# Tuning a minibinder against a Zhouia FMN-binding domain protein

The target is a pyridoxamine 5'-phosphate oxidase Alr4036 family FMN-binding domain-containing protein from Zhouia, possibly a single domain of it.

Target sequence: MIPDILEIIKTELTKGTTVEGHPFRLCAMATVGINHTARIRTVVLRDVDENLNLTFYTDKRTKKITHIRENKNVSLLFYHPGIRTQLRIEGFAMIEENESVIQDLWSKIHKDAQKDYTSAEAPGTKIGDPDFITHLEDEHYFTVIRVLSQKIDYFELKPKKHVRAAFSFEDGYKWNGTFLVP

Starting minibinder, 91 residues: NEEPISLDDAIDVIMNIIMIVMGMGPEDVSADAVQELLSMLESVKGQISEEQYEELKEALIQMGEDKDEKSQRKAVSKLYQVFMDLMKKQQ

Structure prediction before any mutation:
């Protein structure tokens, strides 16, 4: 039933943020590139709220940040091979601008993981030796992407009958779902 | 600081308000949080109607007074409608 599918979506996304090794920890994030090109990369799911809005961390120098500032539309693709389930989430992305929120989240990141955001050269910069990367001591480029989720496409492969459902976030507080032809 | 806000910036502010409100526990909405949200709302007055502004202001104030899911959902719903109206203007 549609309410059961929504509960599965909520449960599995929450597990993606809390259970080590859960397949929903990683997803593909699609952004609109500068020349209207399709741009995509893997991102790590950091938080999910009760309305299925999503939080990701990144380096503010990455191209996904430039893309989001120009066009807020993003699409996210999750796949869980154990339950043969694909989840596509479409929404609007925002870059967190509140420095106190950024600093609070930064302080909670384990020191080893903080190095992901402190390289002297931006992610994607050409280098001759992967072991030759300089890290800043007192500066970081950590930032936060929040996604206001608007639509969900759920597709589950079943031996006899596949299940597909679409959900739309309506009235600012509820998800309404319907079955689709798979 | 007294320059009119652009449509793009107003959309970003409204979206940020939505995300802040959705991230708060309704029982934990402080007077300071409401005041900050109202200040953010005031910054978008140049891009929304007086009626929209007053309805959002009233909803945010009520959310801080009632501290329950119902008032929080009402505020989010009104914010969402304004957000969608602004997104249409952007087209």
């Amino acid at each position: 039933m549609i309410p059961d599918i929504l509960e599965i979506i909520k449960t599995e996304l929450t597990k993606g943020t809390t259970v080590e090794g859960h397949p929903f920890r990683l997803c593909a994030m699609a952004t609109v590139g500068i020349n209207h090109t399709a741009r995509i990369r893997t991102v790590v799911l950091r938080d999910v709220d009760e309305n299925l809005n999503l939080t990701f961390y990144t380096d503010k120098r990455t191209k996904k940040i430039t893309h989001i500032r120009e066009n807020k539309n993003v699409s996210l693709l999750f796949y869980h091979p154990g339950i043969r389930t694909q989840l596509r989430i479409e929404g609007f992305a925002m870059i967190e601008e509140n420095e106190s929120v950024i600093q609070d989240l930064w302080s909670k990141i384990h020191k080893d993981a903080q190095k992901d955001y402190t390289s002297a050269e931006a992610p994607g910069t050409k280098i001759g030796d992967p072991d030759f990367i300089t890290h800043l001591e007192d500066e970081h480029y950590f930032t936060v992407i929040r996604v206001l989720s608007q639509k969900i496409d759920y597709f589950e492969l079943k031996p006899k009958k596949h299940v597909r459902a679409a959900f739309s976030f309506e009235d600012g507080y509820k998800w309404n779902g319907t079955f689709l032809v798979p | 600081n007294e320059e009119p806000i652009s449509l793009d910036d107003a959309i970003d502010v409204i979206m940020n308000i939505i995300m802040i409100v959705m991230g708060m526990g309704p029982e934990d909405v402080s007077a300071d949080a409401v005041q900050e949200l109202l200040s953010m709302l005031e910054s978008v007055k140049g891009q929304i109607s007086e009626e929209q502004y007053e309805e959002l202001k009233e909803a945010l104030i009520q959310m801080g007074e009632d501290k329950d899911e119902k008032s929080q959902r009402k505020a989010v719903s009104k914010l969402y409608q304004v957000f969608m109206d602004l997104m249409k203007k952007q087209q």

The site lies mostly on the target's strands. Target residues F92, M94 and L148 form a hydrophobic patch, flanked by K72 on one side and by N51, Q150 and the stretch from F169 to Y173 on the other. The binder rests its first and fourth helices on this surface.

All structures and binding outcomes here are computed predictions, with no experimental measurement behind them. In each trial a script makes swaps in the best binder so far, called the reference.

## Trial 1: M to R at position 22, Y to K at position 80

Binder M22, on helix 1, rests against target N51. Y80, on helix 4, hydrogen bonds to target Q150 and also touches F169 and G172.

Predicted binding is reduced, and the starting design remains the reference. The variant has no reliable placement on the target, so its contacts cannot be read. Losing the aromatic ring is a plausible cause, though either swap could be responsible.

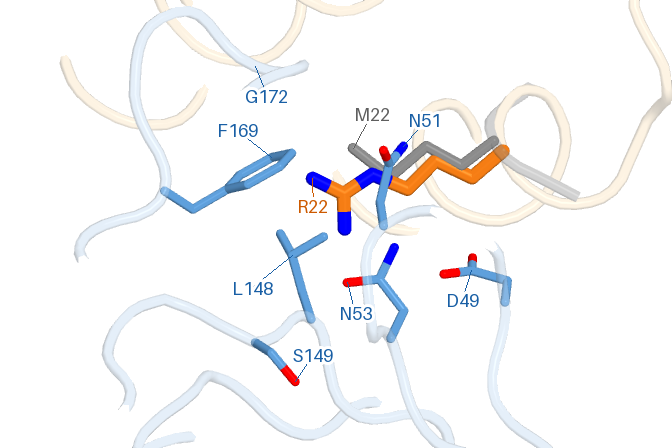
M to R at position 22, overlaid on the earlier pose near target N51 and F169, with the old side chain gray, the new one orange and target residues blue. Here and below, any dashes link polar atoms that lie close in one sampled model; the discussion ignores those that don't recur across predictions.

## Trial 2: M to H at position 15, R to T at position 73

Binder M15 nestles among target K72, F92, A93, M94 and L148, while R73 on helix 4 leans on target Y173.

The modelled interaction gets weaker, and both swaps are dropped. Again the binding position is uncertain. A rigid, polar histidine probably suits the hydrophobic patch less than flexible methionine, but the threonine may contribute too.

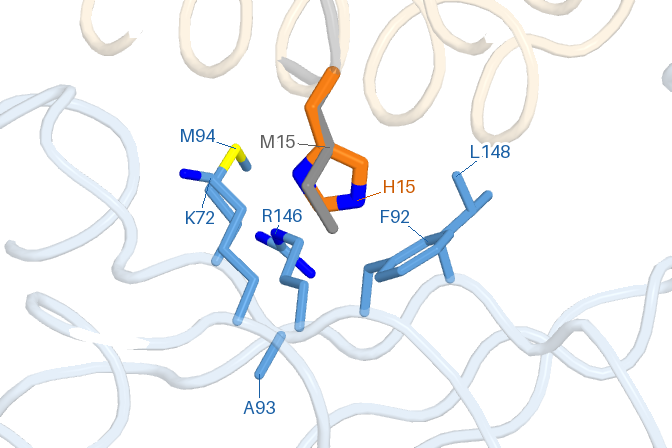
M to H at position 15, overlaid on the earlier pose among target F92, M94 and L148.

## Trial 3: D to S at position 8, N to Q at position 16, R to K at position 73

On helix 1, D8 has no lasting target contact and N16 touches target M94. Binder R73 lies against target Y173.

This variant is predicted to bind more tightly and becomes the reference. Q16 still touches M94, binder M19 loses its contact with that residue, and neither S8 nor K73 holds the target steadily. These contacts do not explain the gain.

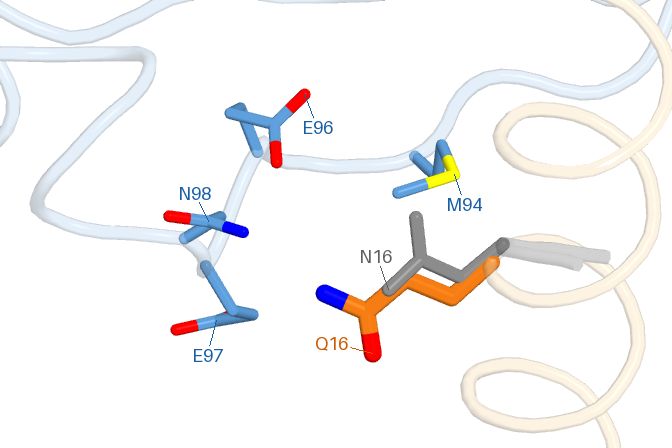
N to Q at position 16, beside target M94, E96 and E97.

## Trial 4: D to E at position 12, Y to V at position 80

Binder D12, on helix 1, forms a salt bridge with target K72. Binder Y80 sits against target Q150, F169 and G172.

Predicted binding is sharply reduced, so the reference stands. No dependable pose emerges. Glutamate preserves the charge, whereas valine gives up both ring and hydroxyl, making position 80 the likelier culprit.

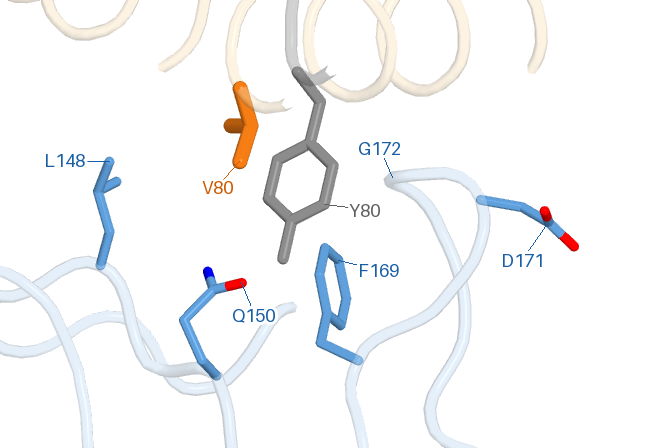
Y to V at position 80, near target Q150, F169 and G172.

## Trial 5: V to I at position 76, Y to A at position 80

Binder V76 touches target G172, a helical turn from where Y80 bonds to target Q150.

The modelled interaction gets much weaker, with no trustworthy placement, and neither swap is kept. Every variant lacking Y80 has now fared poorly. That suggests the tyrosine anchors helix 4, although it has never been changed alone.

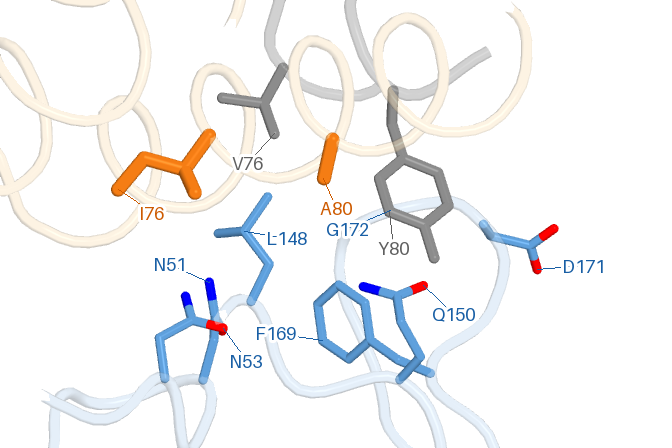
V to I at position 76 and Y to A at position 80, near target Q150, F169 and G172.

## Trial 6: M to R at position 22, A to E at position 33

In the current reference, M22 rests on target F169. A33, on helix 2, makes no regular contact.

Predicted binding is improved, and both swaps carry forward. R22 reaches target N51 as well as F169, while E33 stays unengaged. Binder S8 gains a hydrogen bond to target K72 and D12 meets target M94, although S77 loses its bond to target D171 and D9 approaches the like-charged target E97.

Arginine's long stem and polar tip may suit this mixed surface. The same swap appeared in trial 1, which points to the Y80 change as the problem there.

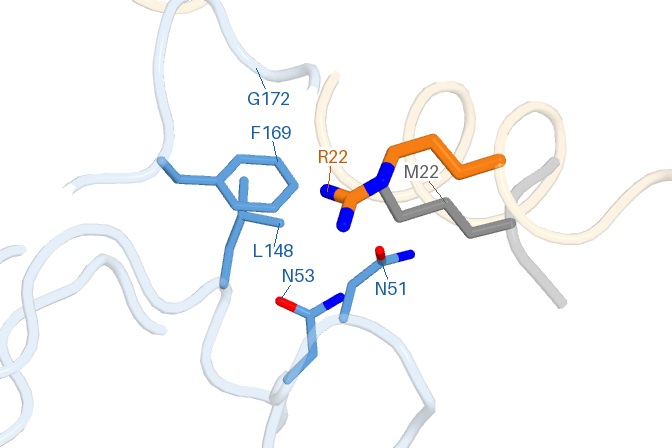
M to R at position 22, beside target N51 and F169.

## Trial 7: M to I at position 19, G to N at position 23

On helix 1, M19 lies across target R146, V147 and L148. G23 has no stable contact.

The modelled interaction gets stronger, giving a new reference. I19 touches only L148, but N23 hydrogen bonds to target D49 and N51. Binder R22 also bonds to the backbone of target G172, and binder Q72 engages target Y173. Adding an amide where glycine offered no side chain plausibly helps, though the swaps are not separated.

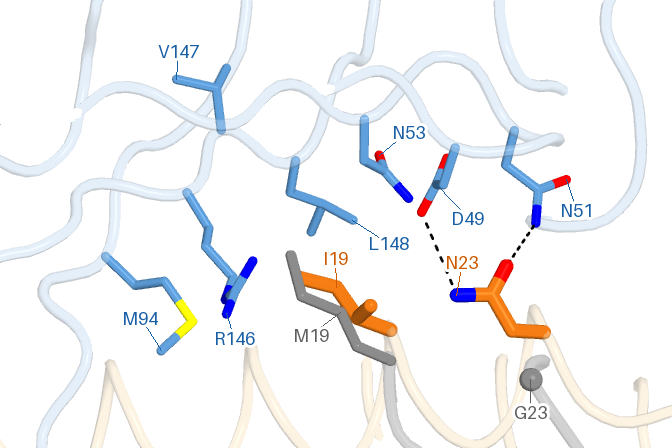
M to I at position 19 and G to N at position 23, near target D49, N51 and L148.

## Trial 8: F to L at position 83

Binder F83, on helix 4, presses against target F92.

With this single swap the design is predicted to bind more tightly, and it becomes the reference. L83 keeps the F92 contact, and binder M15 picks up target K72 and L148. Meanwhile R22 loses its bond to target G172, and M87 leaves target K72. The smaller leucine may let the helices settle more snugly onto the hydrophobic patch.

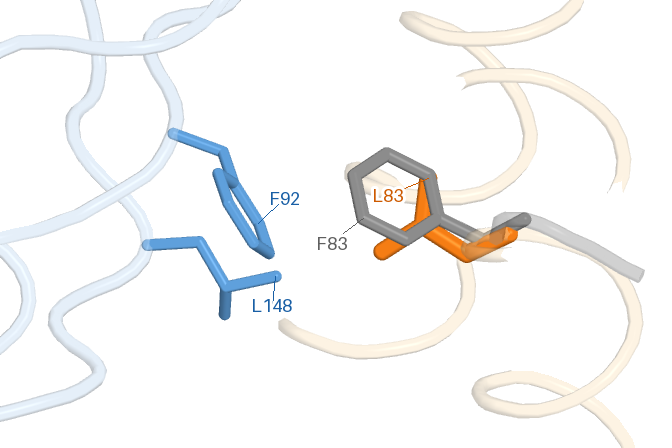
F to L at position 83, beside target F92 and L148.

## Trial 9: E to D at position 69

Binder E69, on helix 4, lies along target Y173.

Predicted binding is reduced, so glutamate stays. D69 only grazes the tyrosine, and binder D12 loses its hydrogen bond to the backbone of target I95. Aspartate has the same charge but is a carbon shorter, so reach appears to matter here.

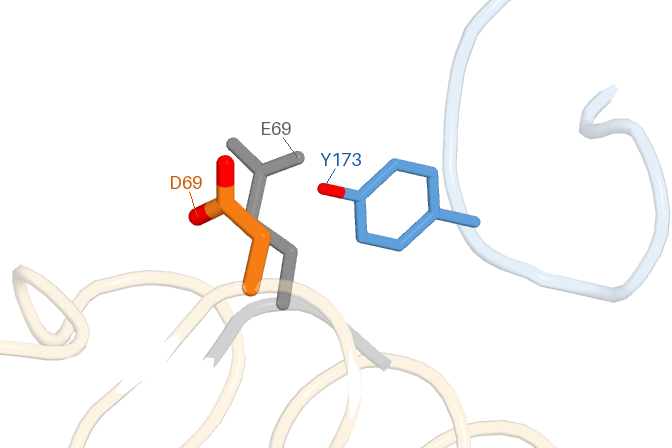
E to D at position 69, beside target Y173.

## Trial 10: S to D at position 8, N to G at position 23

Binder S8 hydrogen bonds to target K72 and the backbone of target R69. Farther along helix 1, N23 bonds to target D49 and N51. Both swaps restore starting residues.

The variant is predicted to bind far more weakly and is set aside. D8 hardly reaches its neighbors, G23 loses hold of the target, and binder D12 parts from target M94 and I95. Polar contacts at both ends seem to pin this helix, though their separate shares are unknown.

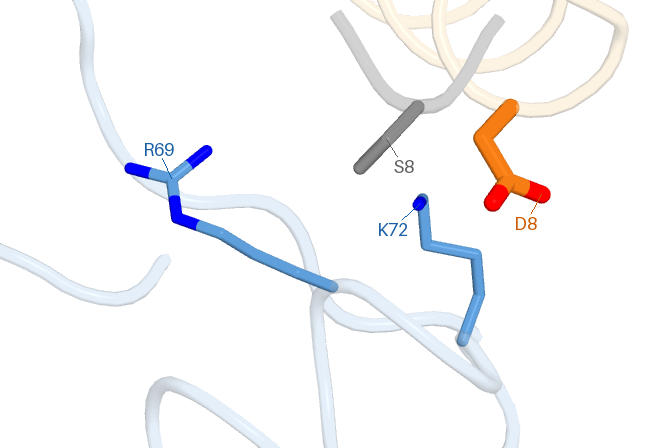
S to D at position 8, near target R69 and K72.

## Trial 11: Q to M at position 16, Q to L at position 90

Binder Q16 touches target M94. Q90, at the end of helix 4, hydrogen bonds to the backbone of target R69.

Predicted binding is essentially unchanged, and the reference is retained. M16 keeps the M94 contact, and L90 rests against target E70 and K72. That packing may offset the hydrogen bonds lost at position 90 and at binder Q91.

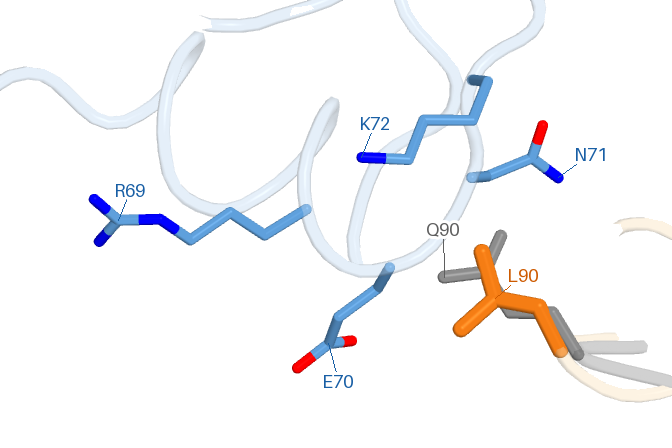
Q to L at position 90, near target R69, E70 and K72.

## Trial 12: E to R at position 69, M to F at position 87

On helix 4, E69 contacts target Y173 and M87 contacts target F92.

The modelled interaction gets much weaker, and both swaps are discarded. The new arginine leaves Y173 and merely brushes target E50, while F87 touches target K72 and F92. New hydrogen bonds form elsewhere, but binder S8 loses its backbone bond to K72 and D12 leaves target M94. Losing Y173 may be costly, or the bulky ring may disturb helix 1.

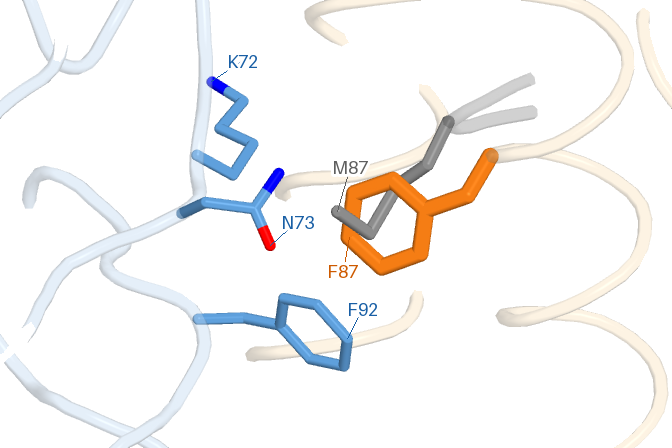
M to F at position 87, near target K72, N73 and F92.

## Trial 13: M to T at position 24, Q to F at position 72

M24, on helix 1, has no persistent target contact. Q72, on helix 4, now only skims target Y173.

Predicted binding is improved, and the variant takes over as reference. T24 remains off the interface, while F72 settles against Y173. Contact between the aromatic rings is the likeliest explanation, though an indirect effect of T24 is possible.

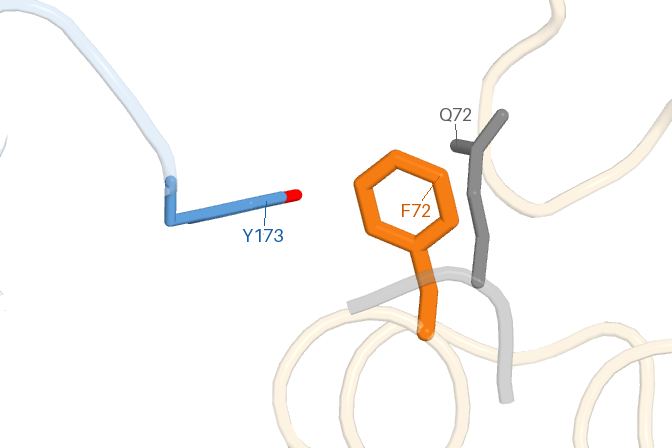
Q to F at position 72, beside target Y173.

## Trial 14: R to K at position 22, S to V at position 77, Q to A at position 90

Binder R22 touches target N51 and F169, and S77 has no regular partner. Binder Q90 bonds to the backbone of target R69 and rests on target E70.

The design is predicted to bind much more weakly, so none of these swaps is kept. K22 preserves arginine's contacts, V77 scarcely meets target D171, and A90 disengages. Binder D12 loses its bond to target I95, and Y80 its packing against target Q150. Releasing the end of helix 4 may be to blame: leucine offered replacement packing in trial 11, and alanine offers none.

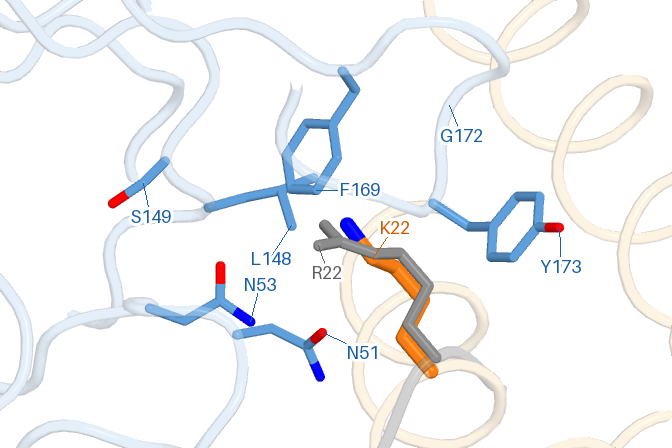
R to K at position 22, near target N51 and F169.

## Trial 15: I to W at position 18, F to L at position 72

I18, on helix 1, touches target L148, and binder F72 lies against target Y173.

Predicted binding is greatly reduced, and the reference holds. W18 spreads over target L148, F169 and G172, hydrogen bonding to the G172 backbone, and binder Y80 gains contacts too. However, L72 loses Y173, and binder S8 and D12 give up some of their hold. Tryptophan may shift helix 1, or the missing ring at position 72 may outweigh the additions.

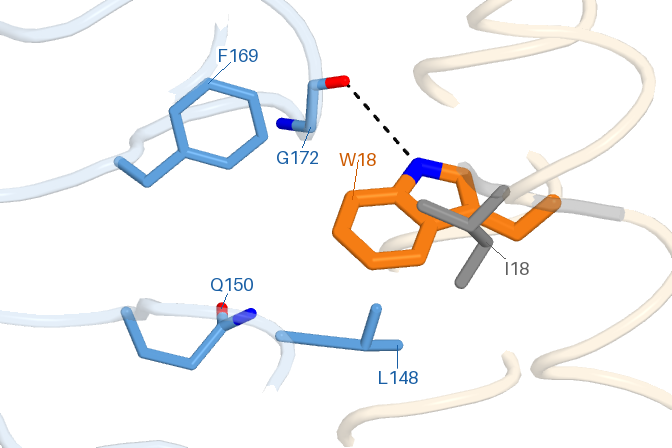
I to W at position 18, near target L148, F169 and G172.

## The final design

The best design is the one from trial 13, which also carries the swaps from trials 3, 6, 7 and 8. It is predicted to bind far more tightly than the start, with a confidently modelled interface.

Final sequence: NEEPISLSDAIDVIMQIIIIVRNTGPEDVSADEVQELLSMLESVKGQISEEQYEELKEALIQMGEDKDEKSFKKAVSKLYQVLMDLMKKQQ

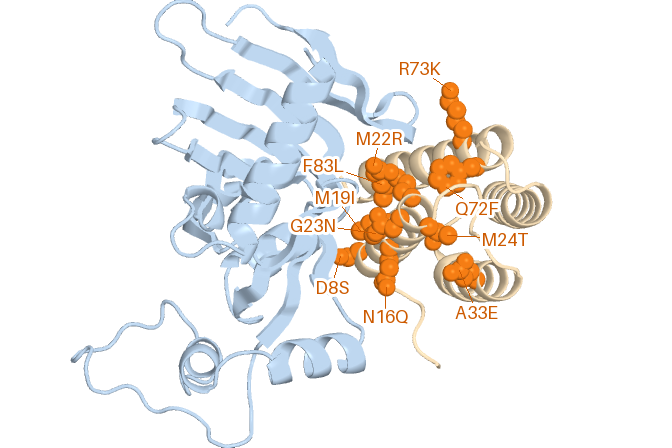
The whole final complex, with the target pale blue, the binder pale orange and side chains that differ from the start as orange spheres.

## What this target wants from a binder

At the center, the predictions favor medium-sized hydrophobic side chains. Binder M15, I18, L83, M84 and M87 cover the patch around target F92, M94 and L148, with leucine preferred over phenylalanine at position 83.

Beside that patch, they favor aromatic rings and reach: binder Y80 against target Q150, and binder F72 and E69 against target Y173.

Around the rim, they favor polar partners. Binder S8 and D12 hold target K72, R22 and N23 engage the area around target N51, and Q90 bonds to the backbone of target R69, though leucine appears tolerated at position 90.

The predictions argue most directly against shortening binder E69. On the less certain evidence of combined swaps, they also discourage replacing M15, F72 or Y80, undoing S8 and N23, trimming position 90 to alanine, and putting large rings at positions 18 or 87. Extra local contact does not ensure better predicted binding when other parts of the interface loosen.